Nanobody variants against ribosomal protein uS10

The target is bacterial small ribosomal subunit protein uS10: MATQKIRIRLKAYDSKLLDQSAGEIVETAKRTGAKVAGPIPLPTRINKFTVLRSPHVDKKSREQFEIRTHKRLLDILEPTQQTLDALMKLDLSAGVDVEIKS

The starting binder is a nanobody, numbered sequentially along its chain: EVQLVESGGGLVQTGGSLRLSCTASGSITLSHIAGWYRQVPGTQYELVAGILRTGKPNYEDSVKGRFTISRDNAKNTLYLQMNSLKPEDTGMYYCAGRKSFKTSMSWGQGTQVTVSS

A model of the two together, with the target as the first chain:
């Protein structure tokens, strides 16, 4: 009965979609008899861009844009055979990047 | 697209052993989760053994102690060592895996295992 852990990192631009997808993984793990730690937030990556609306530089005419990459980490503890089977078959939204760390 | 090719099936007597191999082709490695499924004709597919990229295995209760799953990441190959085979192990064995949760699970074409009494 080795202590087995599956560590999963999720990333998305849409925080609601990210939390929905993390929830699907959590529910899948719990339904199959595994335990879950998390999901916990990881630092959000923020990319900022400034766009000028005219050829004249004017502080009031500038627009700033942000792209935020939200991240979550979760661990599936004591995954069962049914857990692995369910993860093999689980489909998540295309807007969420999921990586198994361990 | 990942293509999976199984080999090593055949006819064996009760108590015998077989070693199944599965090689992934193309530029893609075996997924973070890979495993062996089997189907007895007229039944549902079942996951017999699964393995994480880290090498940590998991087994169906009926095969624990008799089957050993392993992987060789350098050769992009998944193995299933089947010992102490029983007639109820007869079925078509499929290698399966997926690269990420964004891609569909890939299956091989299967290899027949027949265990005679």
């Amino acid at each position: 009965m080795a202590t087995q852990k599956i560590r999963i990192r999720l990333k998305a631009y849409d925080s609601k979609l990210l939390d929905q997808s993390a929830g699907e993984i959590v529910e899948t793990a719990k339904r199959t008899g595994a335990k879950v730690a998390g999901p916990i937030p990881l630092p959000t990556r923020i990319n900022k861009f400034t766009v000028l609306r005219s050829p004249h530089v004017d502080k009031k005419s500038r627009e700033q844009f942000e792209i935020r990459t939200h991240k979550r980490l979760l661990d599936i503890l004591e995954p069962t055979q049914q857990t692995l089977d369910a993860l093999m078959k689980l489909d998540l939204s295309a807007g969420v990047d999921v990586e198994i760390k361990s | 697209e990942v293509q999976l090719v199984e080999s090593g099936g055949g006819l064996v007597q009760t108590g015998g052993s077989l070693r199944l191999s599965c090689t992934a082709s193309g530029s893609i490695t075996l997924s973070h989760i890979a495993g062996w499924y089997r189907q007895v004709p007229g039944t549902q597919y079942e996951l017999v053994a699964g393995i994480l990229r880290t090498g940590k295995p998991n087994y169906e209760d009926s095969v624990k102690g008799r089957f050993t799953i392993s992987r060789d990441n350098a050769k992009n190959t998944l193995y299933l060592q089947m010992n102490s085979l029983k007639p109820e192990d007869t079925g078509m064995y499929y290698c399966a895996g997926r690269k990420s949760f964004k891609t569909s699970m890939s299956w091989g074409q299967g290899t027949q295992v027949t265990v005679s009494s």

Nothing here was measured; all structures and effects on binding are a model's predictions.

Binder F101, in CDR3, packs against target L92, V98 and I100. Would swapping F to P at position 101 make a stronger or a weaker candidate for binding?

Prediction: Much weaker. The model finds no reliable placement for this variant. Proline probably cannot cover this hydrophobic patch and may also distort the loop.

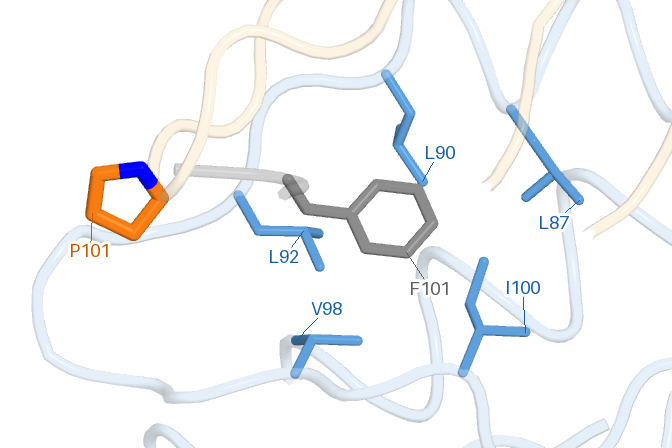
F to P at position 101, overlaid on the parent's pose near target L92, V98 and I100, with the old side chain gray, the new one orange and target residues blue. Throughout, dashed lines are the polar contacts of just the one model drawn; the description keeps to bonds found in a majority of the models.

Does swapping F to V at position 101, on the same patch, reduce affinity?

Prediction: Yes, affinity seems to decrease, and the binding pose is again uncertain. Valine is hydrophobic but likely too short to replace the ring.

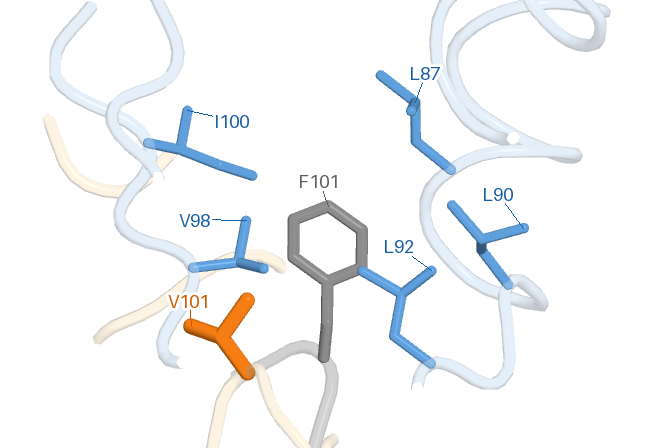
F to V at position 101, near target L92, V98 and I100.

Binder H32, in CDR1, rests against target I100. Does swapping H to Q at position 32 help, hurt or make no difference?

Prediction: It helps. Q32 hydrogen-bonds to the backbone of target I100, suggesting that a flexible amide suits this strand's exposed polar groups. This variant becomes the parent sequence.

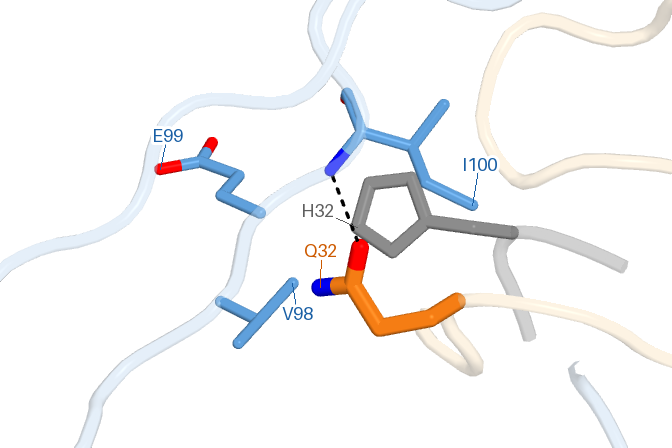
H to Q at position 32, near target V98, E99 and I100.

In this parent, binder F101 contacts target L87 as well as L92, V98 and I100. With F to R at position 101, does the nanobody bind more or less avidly?

Prediction: Far less avidly, with no dependable pose. Arginine is large, but burying its charge among hydrophobic side chains is probably costly.

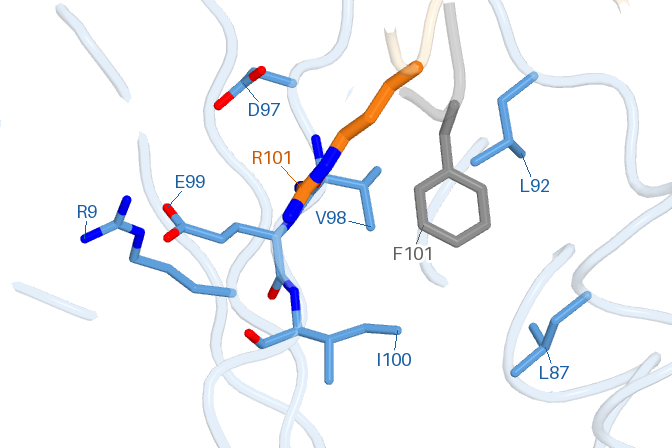
F to R at position 101, overlaid on the parent's pose near target L87, L92, V98 and I100.

Binder T54, in CDR2, lies against S102, the target's last residue. Is binding preserved after swapping T to D at position 54?

Prediction: No, it is reduced. D54 still touches S102, but binder K56 loses its target contacts and F101 leaves target L92. A negative charge may sit poorly near the target's terminal carboxylate.

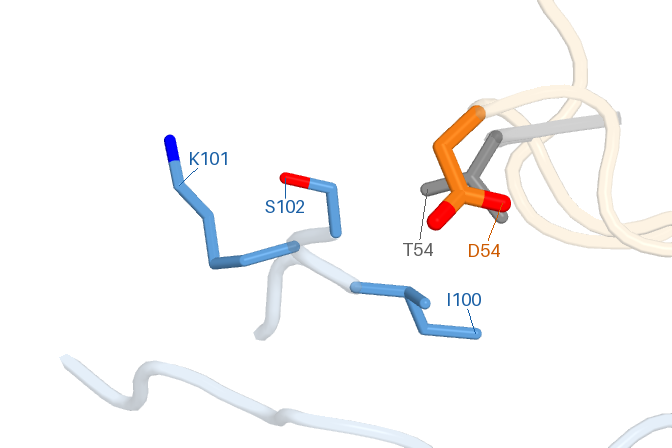
T to D at position 54, near target I100, K101 and S102.

Binder K56, in CDR2, hydrogen-bonds to the backbone of target K5 and touches S102. Would K to D at position 56 give a stronger or a weaker candidate?

Prediction: Neither; it seems equivalent, and the parent sequence stays. D56 touches target T3 instead. Tolerance of a charge reversal suggests that the lysine's contacts contribute little.

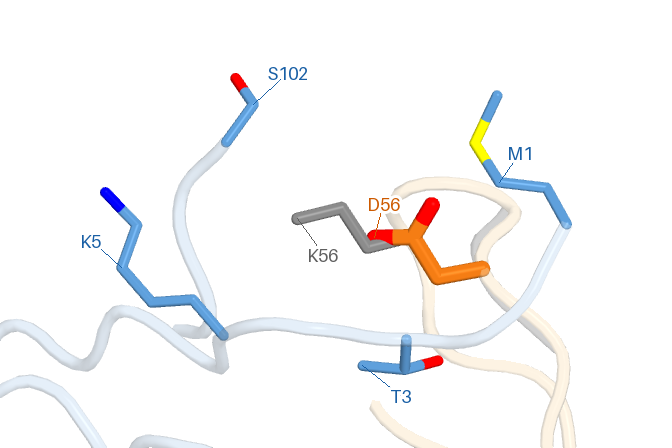
K to D at position 56, near target T3, K5 and S102.

Binder F101 spans target L87, L92, V98 and I100. Does swapping F to L at position 101 reduce affinity?

Prediction: Yes, affinity seems to fall. Of those four contacts, leucine keeps only V98. Together with the other swaps here, this suggests the patch needs a broad ring as well as hydrophobicity.

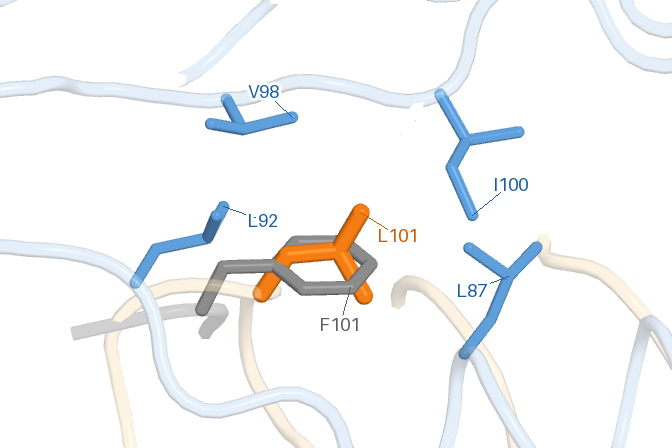
F to L at position 101, near target L87, L92, V98 and I100.

Binder Y59, in CDR2, only grazes target Q81. Is Y to S at position 59 helpful, harmful or neutral?

Prediction: Neutral, so it is not kept. S59 makes no lasting contact, and nearby binder N58 and K56 lose hydrogen bonds to the target at little apparent cost. The tyrosine ring seems dispensable.

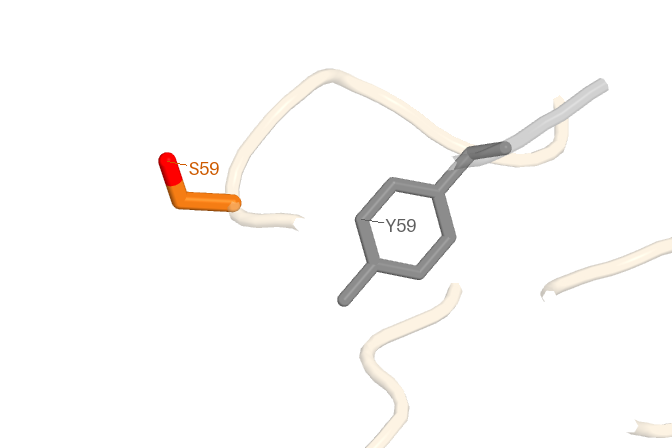
Y to S at position 59, with the old binder overlaid on the new pose and no target residue close enough to draw.

Binder G50, in CDR2, just brushes L84 on a target helix. Does the variant with G to D at position 50 bind more or less avidly than the parent sequence?

Prediction: Much less avidly; the model cannot settle on a pose. Glycine probably leaves room for the helix, whereas aspartate adds bulk and charge beside hydrophobic L84 and acidic D85.

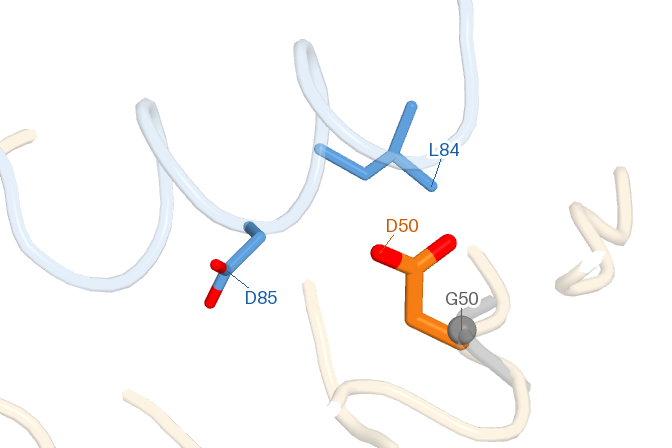
G to D at position 50, overlaid on the parent's pose near target L84 and D85.

Binder A34, in CDR1, makes slight contact with target M88. Does binding hold up with A to I at position 34?

Prediction: No, it weakens. I34 still only grazes M88, while binder N58 loses its hydrogen bond to the target Q81 backbone. The added bulk may nudge neighbors aside without improving packing.

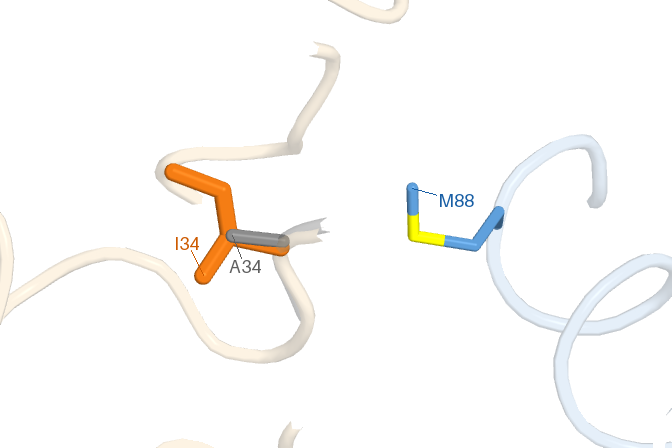
A to I at position 34, near target M88.

Binder T54 sits against target S102. Would T to R at position 54 make a stronger or a weaker candidate?

Prediction: Weaker. R54 keeps that contact, while binder K56 trades its contacts with target K5 and S102 for a backbone hydrogen bond to Q4. Since both charges fare worse, a small neutral residue may fit best, though the contacts do not show why.

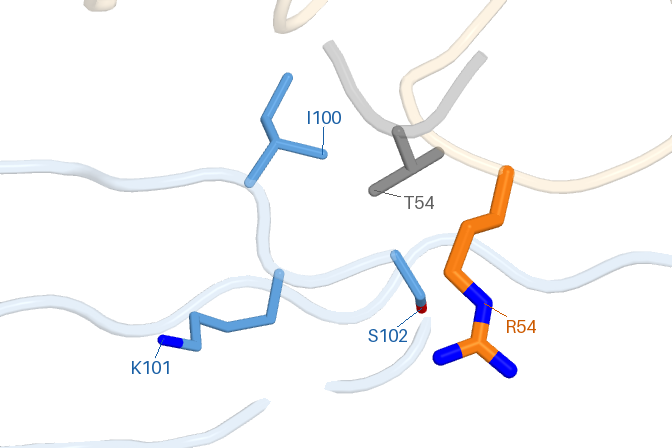
T to R at position 54, near target I100, K101 and S102.

Binder R98, in CDR3, hydrogen-bonds to the backbone of target L87, M88 and L90 and packs against M88. Does swapping R to K at position 98 lower affinity?

Prediction: No, affinity seems to increase. K98 gives up the L87 bond but keeps the other contacts and forms a salt bridge with target D91, which binder S104 now hydrogen-bonds to as well. Lysine's compact charged tip may fit better between the helix end and D91. This variant, which retains Q32, becomes the parent sequence.

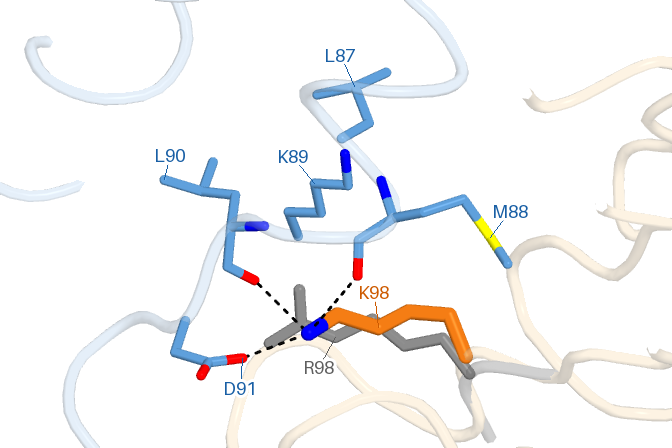
R to K at position 98, near target L87, M88, L90 and D91.

Binder M105, in CDR3, packs against target M88 and K89. Does M to I at position 105 help, hurt or leave binding unchanged?

Prediction: Binding is about unchanged, and the parent sequence stays. Isoleucine keeps both contacts, although binder S104 loses its bond to target D91. Either hydrophobic side chain seems adequate here.

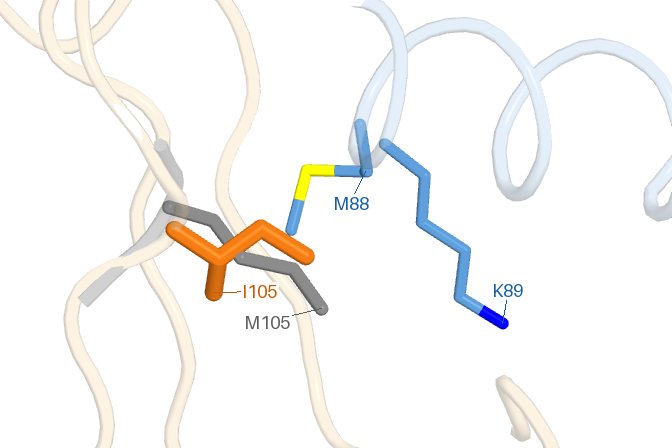
M to I at position 105, near target M88 and K89.

Binder Q32 hydrogen-bonds to the backbone of target I100. With Q to M at position 32, is the target bound more or less avidly?

Prediction: Less avidly. M32 packs against I100 without the hydrogen bond, and binder R53 loses its salt bridge to target E99. Histidine also only packed here, so glutamine's advantage likely comes from bonding to the backbone.

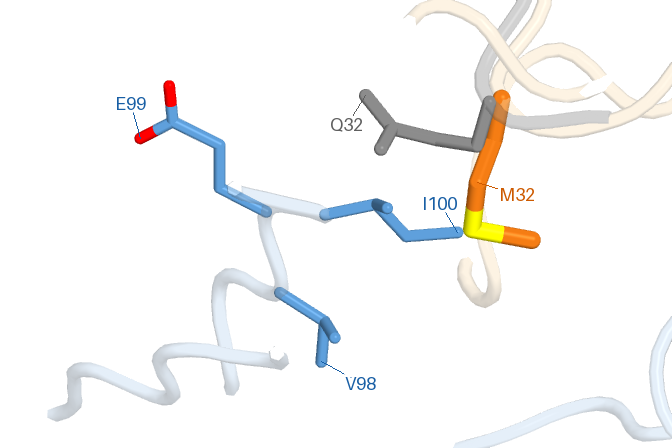
Q to M at position 32, near target V98, E99 and I100.

Binder K98 packs against target M88, bonds to the M88 and L90 backbone and pairs with D91. Is binding preserved with K to N at position 98?

Prediction: No, it is reduced. N98 keeps the packing and both hydrogen bonds but cannot form the salt bridge. The arginine that lysine replaced also lacked that bridge, so reaching D91 with a positive charge appears to matter.

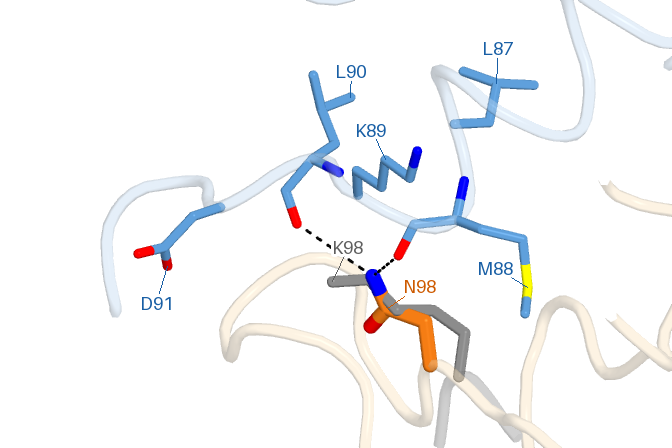
K to N at position 98, near target M88, L90 and D91.

Binder R53, in CDR2, packs and forms a salt bridge with target E99, hydrogen-bonds to the I100 backbone and lies near the like-charged target K101. Would R to G at position 53 give a stronger or a weaker candidate?

Prediction: Much weaker. G53 merely brushes target I6 and I100. Arginine's attractions evidently outweigh any repulsion from K101, and glycine may also loosen the loop.

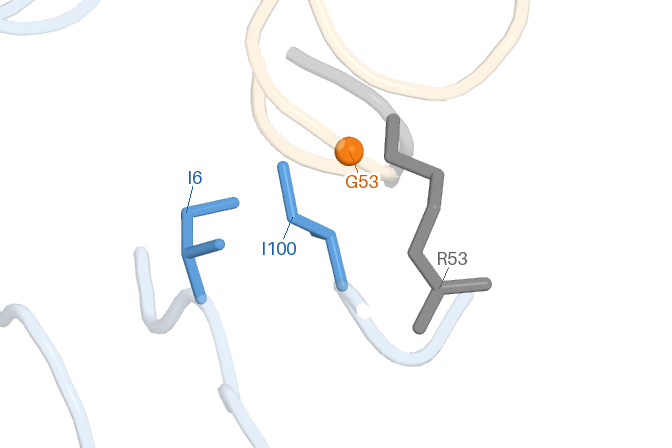
R to G at position 53, with the old binder overlaid on the new pose near target I6 and I100.

The best design carries H to Q at position 32 and R to K at position 98. It is predicted to bind far better than the starting nanobody, with moderate confidence in the modelled interface.

Its sequence is: EVQLVESGGGLVQTGGSLRLSCTASGSITLSQIAGWYRQVPGTQYELVAGILRTGKPNYEDSVKGRFTISRDNAKNTLYLQMNSLKPEDTGMYYCAGKKSFKTSMSWGQGTQVTVSS

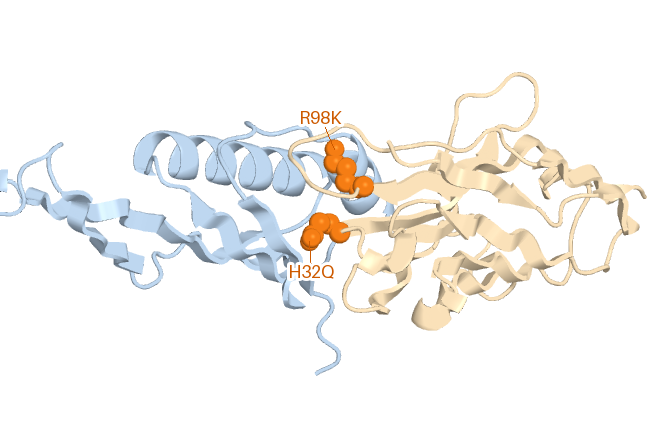
The final complex, with the target pale blue, the binder pale orange and side chains that differ from the start as orange spheres.

Against this target, the predictions favor hydrophobic packing bordered by well-placed polar contacts. Binder position 101 does best with phenylalanine's broad ring, which covers target L87, L92 and V98 in the final model. Along the target's last strand, glutamine at binder position 32 bonds to the I100 backbone, and arginine at 53 does the same while pairing with E99. At the helix end, lysine at 98 engages both the target backbone and D91. Binder I33, Y37, L47 and L52 also line the modelled interface but were never varied.

Binder positions 56, 59 and 105 tolerate the swaps tried. The predictions argue against smaller or charged residues at 101, aspartate in place of G50, added bulk at 34, either charge at 54, and removing the polar tips at 32 and 53 or the positive charge at 98.